Client: The target is an SCP2 domain-containing protein from Pseudomonadota, and the binder is a nanobody.

Target sequence: MTLPLETLKERAAGDALLARFALDFDCALLIGDGDTDWLVRITRGEVVQVTKGPFIMPKTDLRLRAASDTWSKFLAPVPPPGYHDLLALRRFRRIQIEGDIQLMSAYLFYLKRLFALLRA

Starting nanobody: QVQLVESGGGLVQVGGSLRLSCVVSGSTIEDAVMGWYRQAPGKRREMVADILSGDWTVYAGSVKGRFTISRDNAKKTSYLQMNNVKPEDTGVYYCRLRGEDVYWGQGTQVTVSS

This is the structural model for those sequences.
Amino acid sequence: MTLPLETLKERAAGDALLARFALDFDCALLIGDGDTDWLVRITRGEVVQVTKGPFIMPKTDLRLRAASDTWSKFLAPVPPPGYHDLLALRRFRRIQIEGDIQLMSAYLFYLKRLFALLRA
Amino acid sequence: QVQLVESGGGLVQVGGSLRLSCVVSGSTIEDAVMGWYRQAPGKRREMVADILSGDWTVYAGSVKGRFTISRDNAKKTSYLQMNNVKPEDTGVYYCRLRGEDVYWGQGTQVTVSS
């Protein structure tokens, strides 16, 4: 199962919890789903663009990369233990997180809500 | 009711050390982001340090190498060890707990004097 990132902009539009976490968040977010990269552009807390790779040297603020199997478990309606949270994924070395970590720390709950919107 | 209480602020000489503590009641802290923020006179509140689960720490560039954030989840306490303090470190230091909601302490004054 691949991440349903094509629909992310529509899922995020008008979400009240995302708006609660969103004030002033600007981010070029790269999400790696196995060998497929996606670029999610966020401007003042709104998802304004989602683009499927491949990319040549994209300018990014944060990069979140995991195997497709990891994403499938993380996005399951009831994730297995250790797959329930972005920081659990990192703690157990199931996701690689790179870039502006201060930005990630500041907007961690925005990012958590963004992925929650992808759950089926 | 979640409450955060800072302590350990005060007067410290340039180059000295000070340890701030923040005790949390009404919540656990191990799954939250604990942070320290500061506000100098006439400036906006700025991040000093955050500690995420698994002891992943993030520092403002101006304090990296001098300040250390830590926590004791059993005691529900976050610490900021401030070493080699400078006059620009003067300000009110606020503890922050970030879970689904954000909670702030009332702040503790740190004054660096020569």

What is the site like?

Consultant: It is mostly helical. The target's I101, Q102 and M104 through Y110 offer hydrophobic and polar groups, joined by L87, R90 and R91, and by R20 with the loop residues F21 and A22. All structures and binding effects here come from computation, with nothing measured at the bench.

Numbering is sequential along each chain, with no antibody scheme. The nanobody starts with CDR2 against the target's L87, I101 and S105, framework M47 against Q102, and CDR3 reaching F109 and R20. The best design so far is the parent sequence for each mutant.

Client: What does W56->E in the binder's CDR2 do?

Consultant: It makes a far poorer predicted binder. The tryptophan lies against the target's L87, R90, I97, I101 and M104, whereas the mutant cannot be placed reliably. A smaller, charged side chain probably suits this largely hydrophobic patch badly.

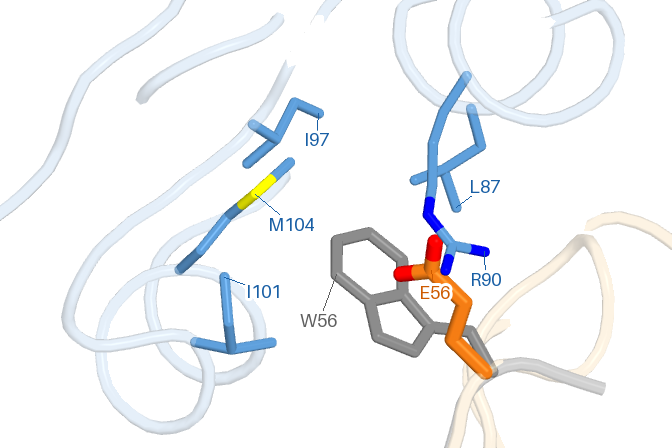
W56->E laid onto the parent's pose near L87, I101 and M104, with the old side chain gray, the new one orange and target residues blue. Dashes in these pictures mark polar contacts in a single prediction; the description keeps to bonds found in a majority of the models.

Client: And R98->L, in CDR3?

Consultant: That mutant is a poorer predicted binder. The arginine rests on the target's F109, and with leucine no dependable arrangement emerges. Hydrophobicity alone seems insufficient here, despite the aromatic neighbor.

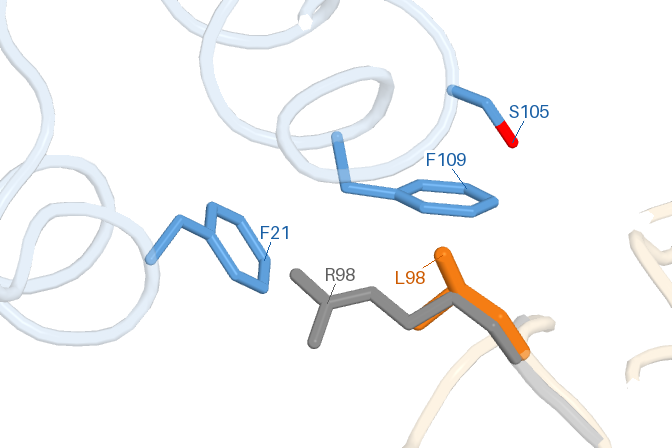
R98->L on the parent's pose, beside target F21, S105 and F109.

Client: What about R98->E?

Consultant: The predicted binder is far poorer. Again, no trustworthy structure shows what replaces the contact with target F109. A negative charge may be unwelcome beside that ring.

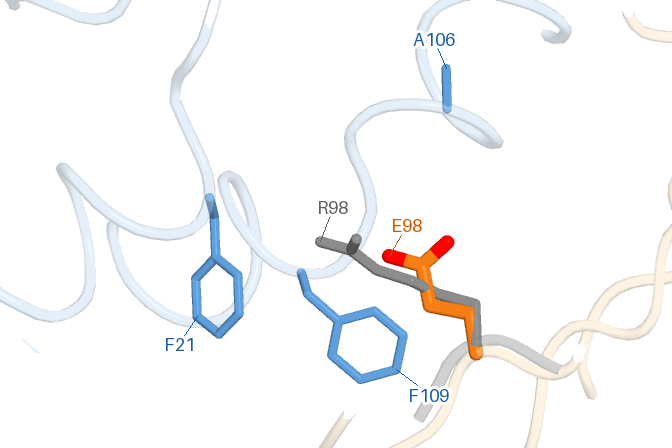
R98->E on the parent's pose, with target F21, A106 and F109.

Client: How do V33->I in CDR1, W56->F and E100->Q in CDR3 fare together?

Consultant: They give a poorer predicted binder, of uncertain placement. In the parent, V33 grazes the target's S105 and L108, and E100 grazes R20, F21 and F109. Phenylalanine may cover less of the hydrophobic patch than tryptophan, but the mutations cannot be judged separately.

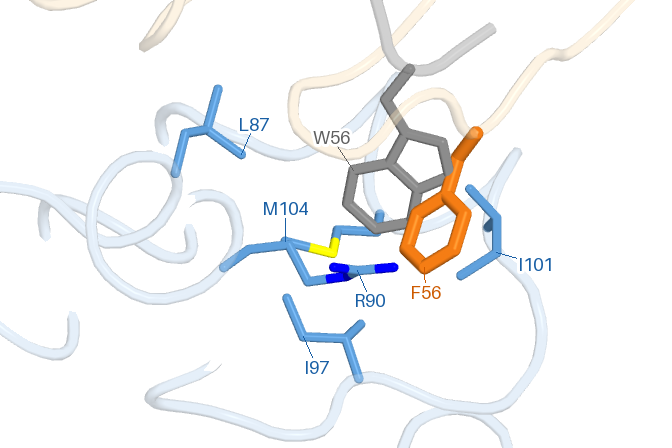
W56->F among target L87, R90, I97, I101 and M104.

Client: What happens with S53->K in CDR2?

Consultant: This is a far poorer predicted binder. The serine only brushes the target's L87, and the lysine mutant finds no convincing fit. A long cationic side chain may be hard to accommodate beside that leucine.

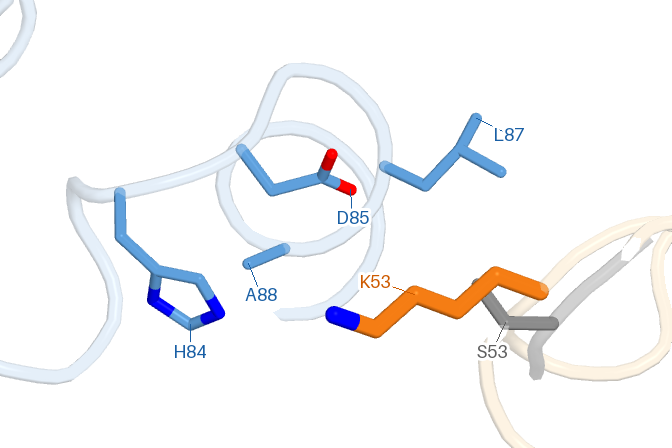
S53->K on the parent's pose, near target H84, D85, L87 and A88.

Client: Suppose CDR2 takes L52->M, S53->F and W56->Y at once.

Consultant: The result is a poorer predicted binder, so the parent sequence is still the starting one. There, L52 sits against the target's L87 and S105, and S53 and W56 also border L87. Reshaping all three may disturb that shared fit, though the mutant's geometry is unresolved and no single mutation can be blamed.

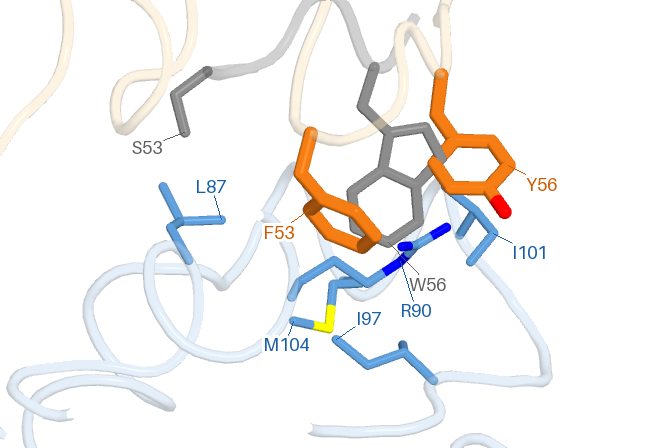
W56->Y and S53->F, with target L87, R90, I101 and M104.

Client: And E30->D in CDR1, with L52->M and V102->I in CDR3?

Consultant: That combination is a better predicted binder and becomes the parent sequence. E30 has no lasting contact, while D30 makes a backbone hydrogen bond with the target's R91. Residue 52 trades target L87 for M104 and keeps S105. Residue 102 has no steady partner before or after.

Elsewhere, the binder's D31 gains a hydrogen bond to target H84, a backbone hydrogen bond with K112 and contact with D85, while binder M47 leaves target Q102. The gain cannot be assigned to any one mutation.

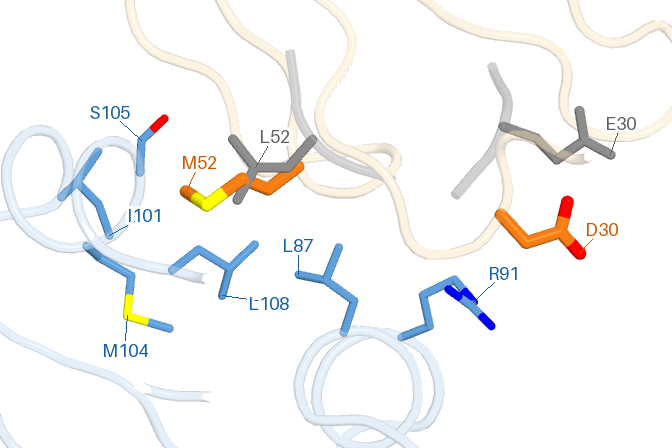
L52->M and E30->D, with target L87, R91, M104 and S105.

Client: What does G54->D in CDR2 do?

Consultant: It yields a far better predicted binder and is carried forward. Glycine has no stable contact, but aspartate lies against the target's L87 and forms a salt bridge with R90. Complementing that positive charge plausibly helps.

The binder's V33, M47 and D50 also gain packing against target L108, Q102 and S105, respectively. Binder D30 and D31 lose their hydrogen bonds to R91 and H84, but D31 also escapes the like charge of target D85.

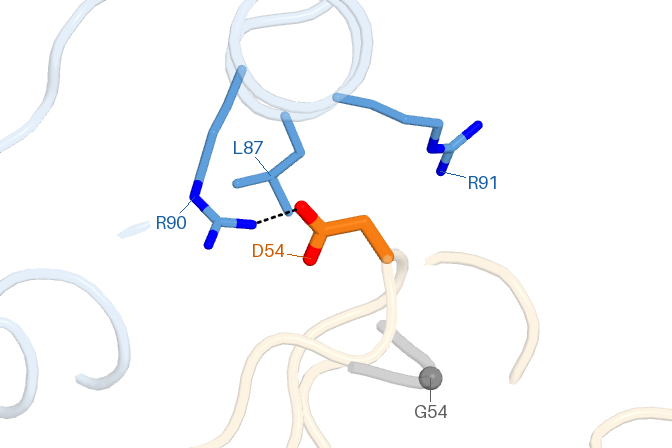
G54->D, with the earlier binder laid onto the new pose, near target L87, R90 and R91.

Client: How about D101->R in CDR3?

Consultant: A far poorer predicted binder results. The aspartate's salt bridge with target R20 gives way to neighboring positive charges, which probably repel. The binder's V33 and E100 also lose their packing against target L108 and F21.

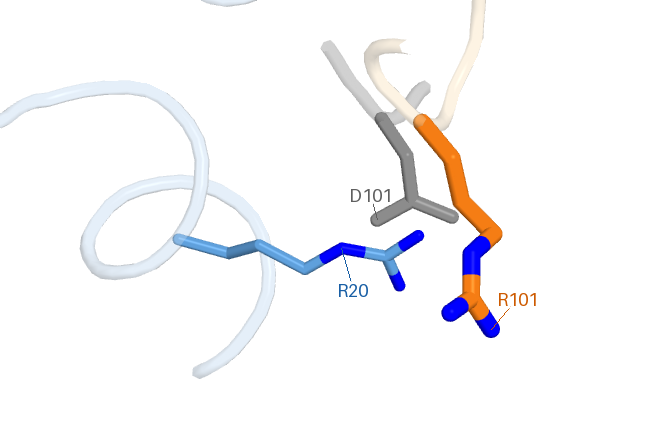
D101->R beside target R20.

Client: And G99->F, in the same loop?

Consultant: It is a far poorer predicted binder. Glycine scarcely reaches the target's F109, whereas phenylalanine packs against it, as does binder R98 in this mutant. These added contacts do not explain the decline.

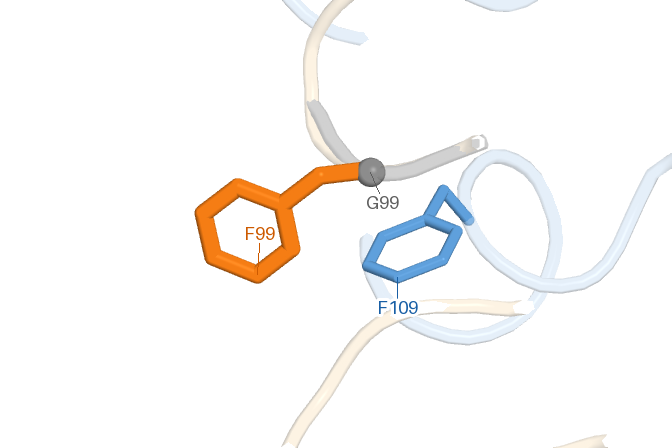
G99->F beside target F109.

Client: What about D50->T and W56->Y in CDR2, with R96->K in CDR3?

Consultant: Together they make a far poorer predicted binder, with no reliable docking. In the parent, D50 hydrogen-bonds to the target's S105, W56 covers R90, I97 and I101, and R96 has no steady partner. Disturbing the hydrogen bond or the aromatic packing could be responsible, but neither is isolated.

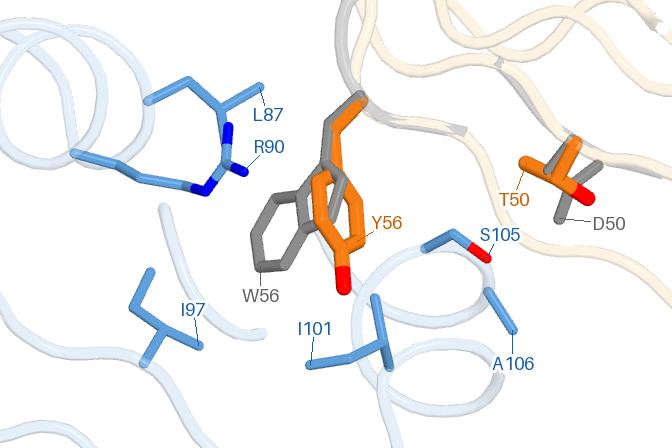
W56->Y and D50->T on the parent's pose, with target R90, I97, I101 and S105.

Client: How does G99->Q fare?

Consultant: This mutant is a poorer predicted binder. Glutamine, like glycine, only skims the target's F109, although binder R98 gains packing there. The cost may lie in loop shape, since glycine allows backbone angles that other residues resist.

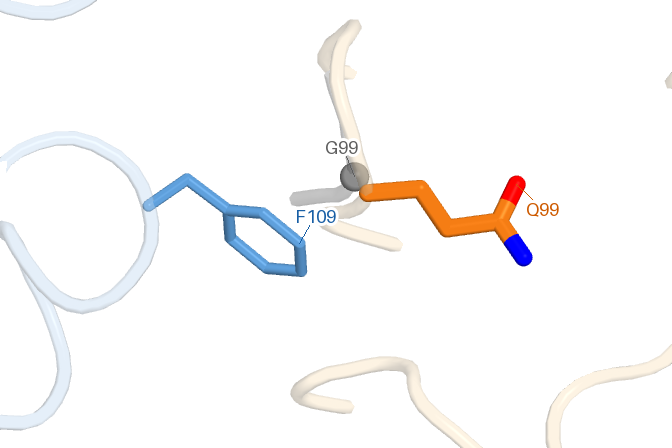
G99->Q next to target F109.

Client: And G99->Y?

Consultant: Tyrosine gives a far poorer predicted binder. It turns glycine's glancing contact with target F109 into packing, while binder D50 loses its packing against target S105. All three replacements are consistent with a need for glycine's flexibility or small size.

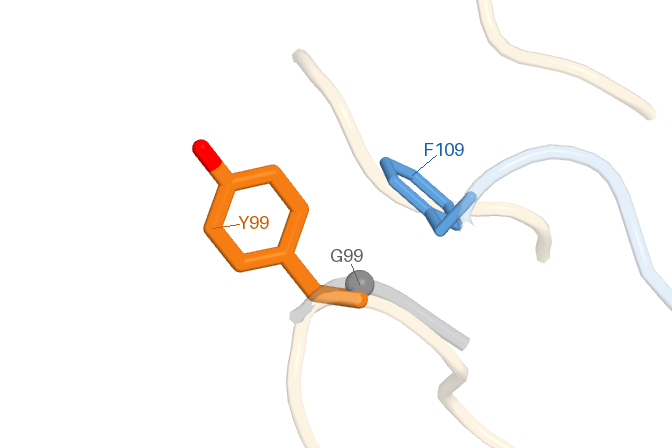
G99->Y with target F109.

Client: What does D54->T do?

Consultant: The predicted binder is far poorer. Aspartate touches the target's L87 and pairs with R90, whereas the threonine mutant has no well-defined placement. Both glycine and threonine trail aspartate, suggesting that the negative charge matters.

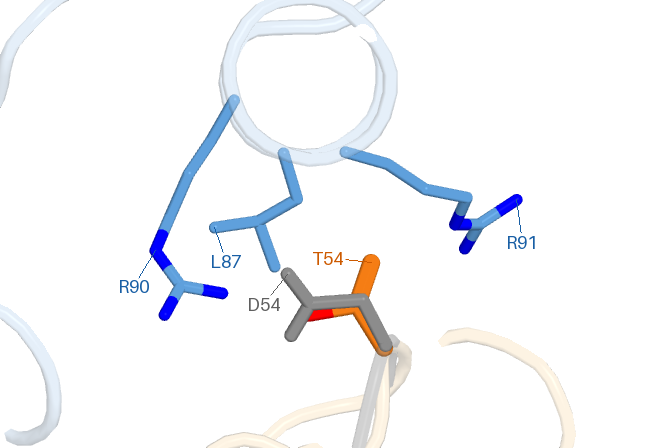
D54->T on the parent's pose, near target L87, R90 and R91.

Client: What about E100->D in CDR3?

Consultant: That is a far poorer predicted binder. The parent's glutamate leans on the target's F21, and the mutant cannot be positioned with confidence. Since charge is unchanged, the likely cause is shorter reach or an altered loop shape.

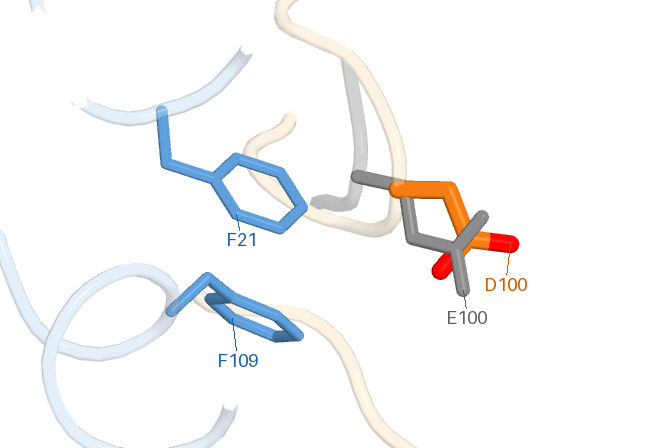
E100->D with target F21 and F109.

Client: And M52->F in CDR2?

Consultant: It produces a far poorer predicted binder. Methionine contacts the target's L87 and S105 in this parent. Phenylalanine keeps those and adds I101, M104 and L108, while binder V33 loses L108. The rigid ring may crowd a space that flexible methionine fits, so touching more of the target need not help.

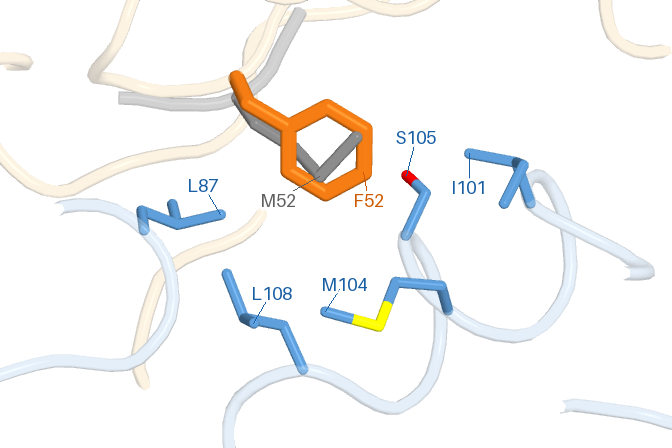
M52->F among target L87, I101, M104, S105 and L108.

Client: What happens with R98->Q in CDR3?

Consultant: This mutant is a far better predicted binder and becomes the parent sequence. In the preceding parent, arginine only brushes the target's F21, A106 and F109. Glutamine hydrogen-bonds to the target backbone at S105, A106, L108 and F109, and packs against Y107 and F109. Its neutral amide both donates and accepts hydrogen bonds, which may explain the contrast with leucine and glutamate, although those mutations are in the starting sequence.

The binder's V33, W56 and V58 also gain contact with target F109, M104 and S105, respectively, while W56 loses I97 and E100 loses F21.

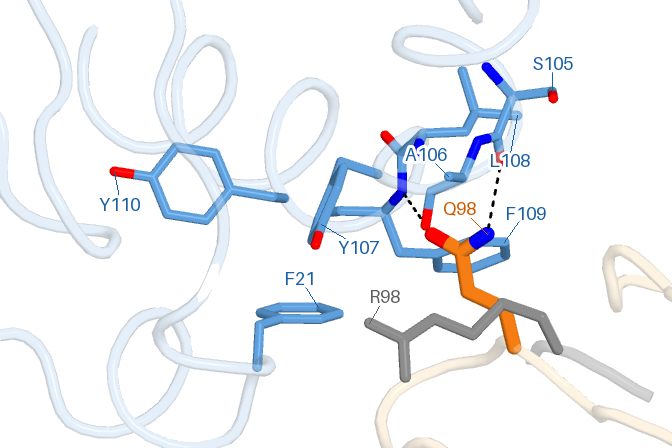
R98->Q with target F21 and S105 through Y110.

Client: Which design is best overall?

Consultant: The one carrying E30->D, L52->M, G54->D, R98->Q and V102->I. It is a far better predicted binder than the start, with a confidently modelled interface.

Final sequence: QVQLVESGGGLVQVGGSLRLSCVVSGSTIDDAVMGWYRQAPGKRREMVADIMSDDWTVYAGSVKGRFTISRDNAKKTSYLQMNNVKPEDTGVYYCRLQGEDIYWGQGTQVTVSS

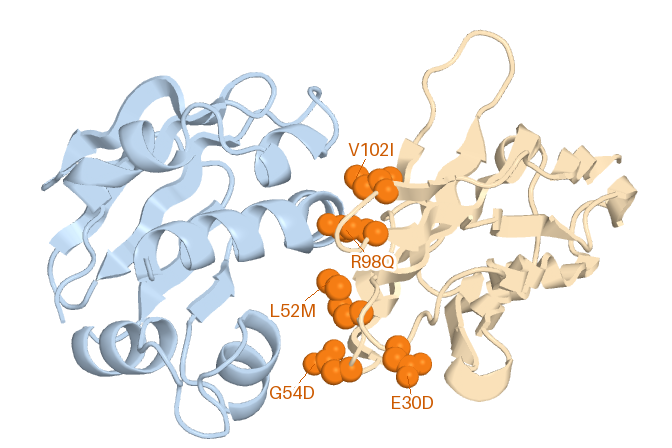
The whole final complex, with the target pale blue, the binder pale orange and side chains that differ from the start as orange spheres.

Client: So what does this target want from a binder?

Consultant: In CDR2, the predictions favor tryptophan at 56 over the target's L87, R90, I101 and M104, with flexible methionine at 52 and aspartate at 50 hydrogen-bonding to target S105. They favor aspartate at 54 too, though in the final complex it packs against target L87 without the earlier R90 salt bridge. The binder's V33, M47 and V58 supply surrounding nonpolar packing.

In CDR3, they favor glutamine at 98 to engage the target's backbone, glycine at 99, glutamate over aspartate at 100, and an acid at 101 facing target R20. In the final model, binder R96 also hydrogen-bonds to the backbone of target A106, and binder I102 rests on target F21.

The predictions disfavor glutamate at binder positions 56 and 98, leucine at 98, positive charge at 53 or 101, threonine at 54, and aromatic rings at 52 or 99, even where those rings add contacts.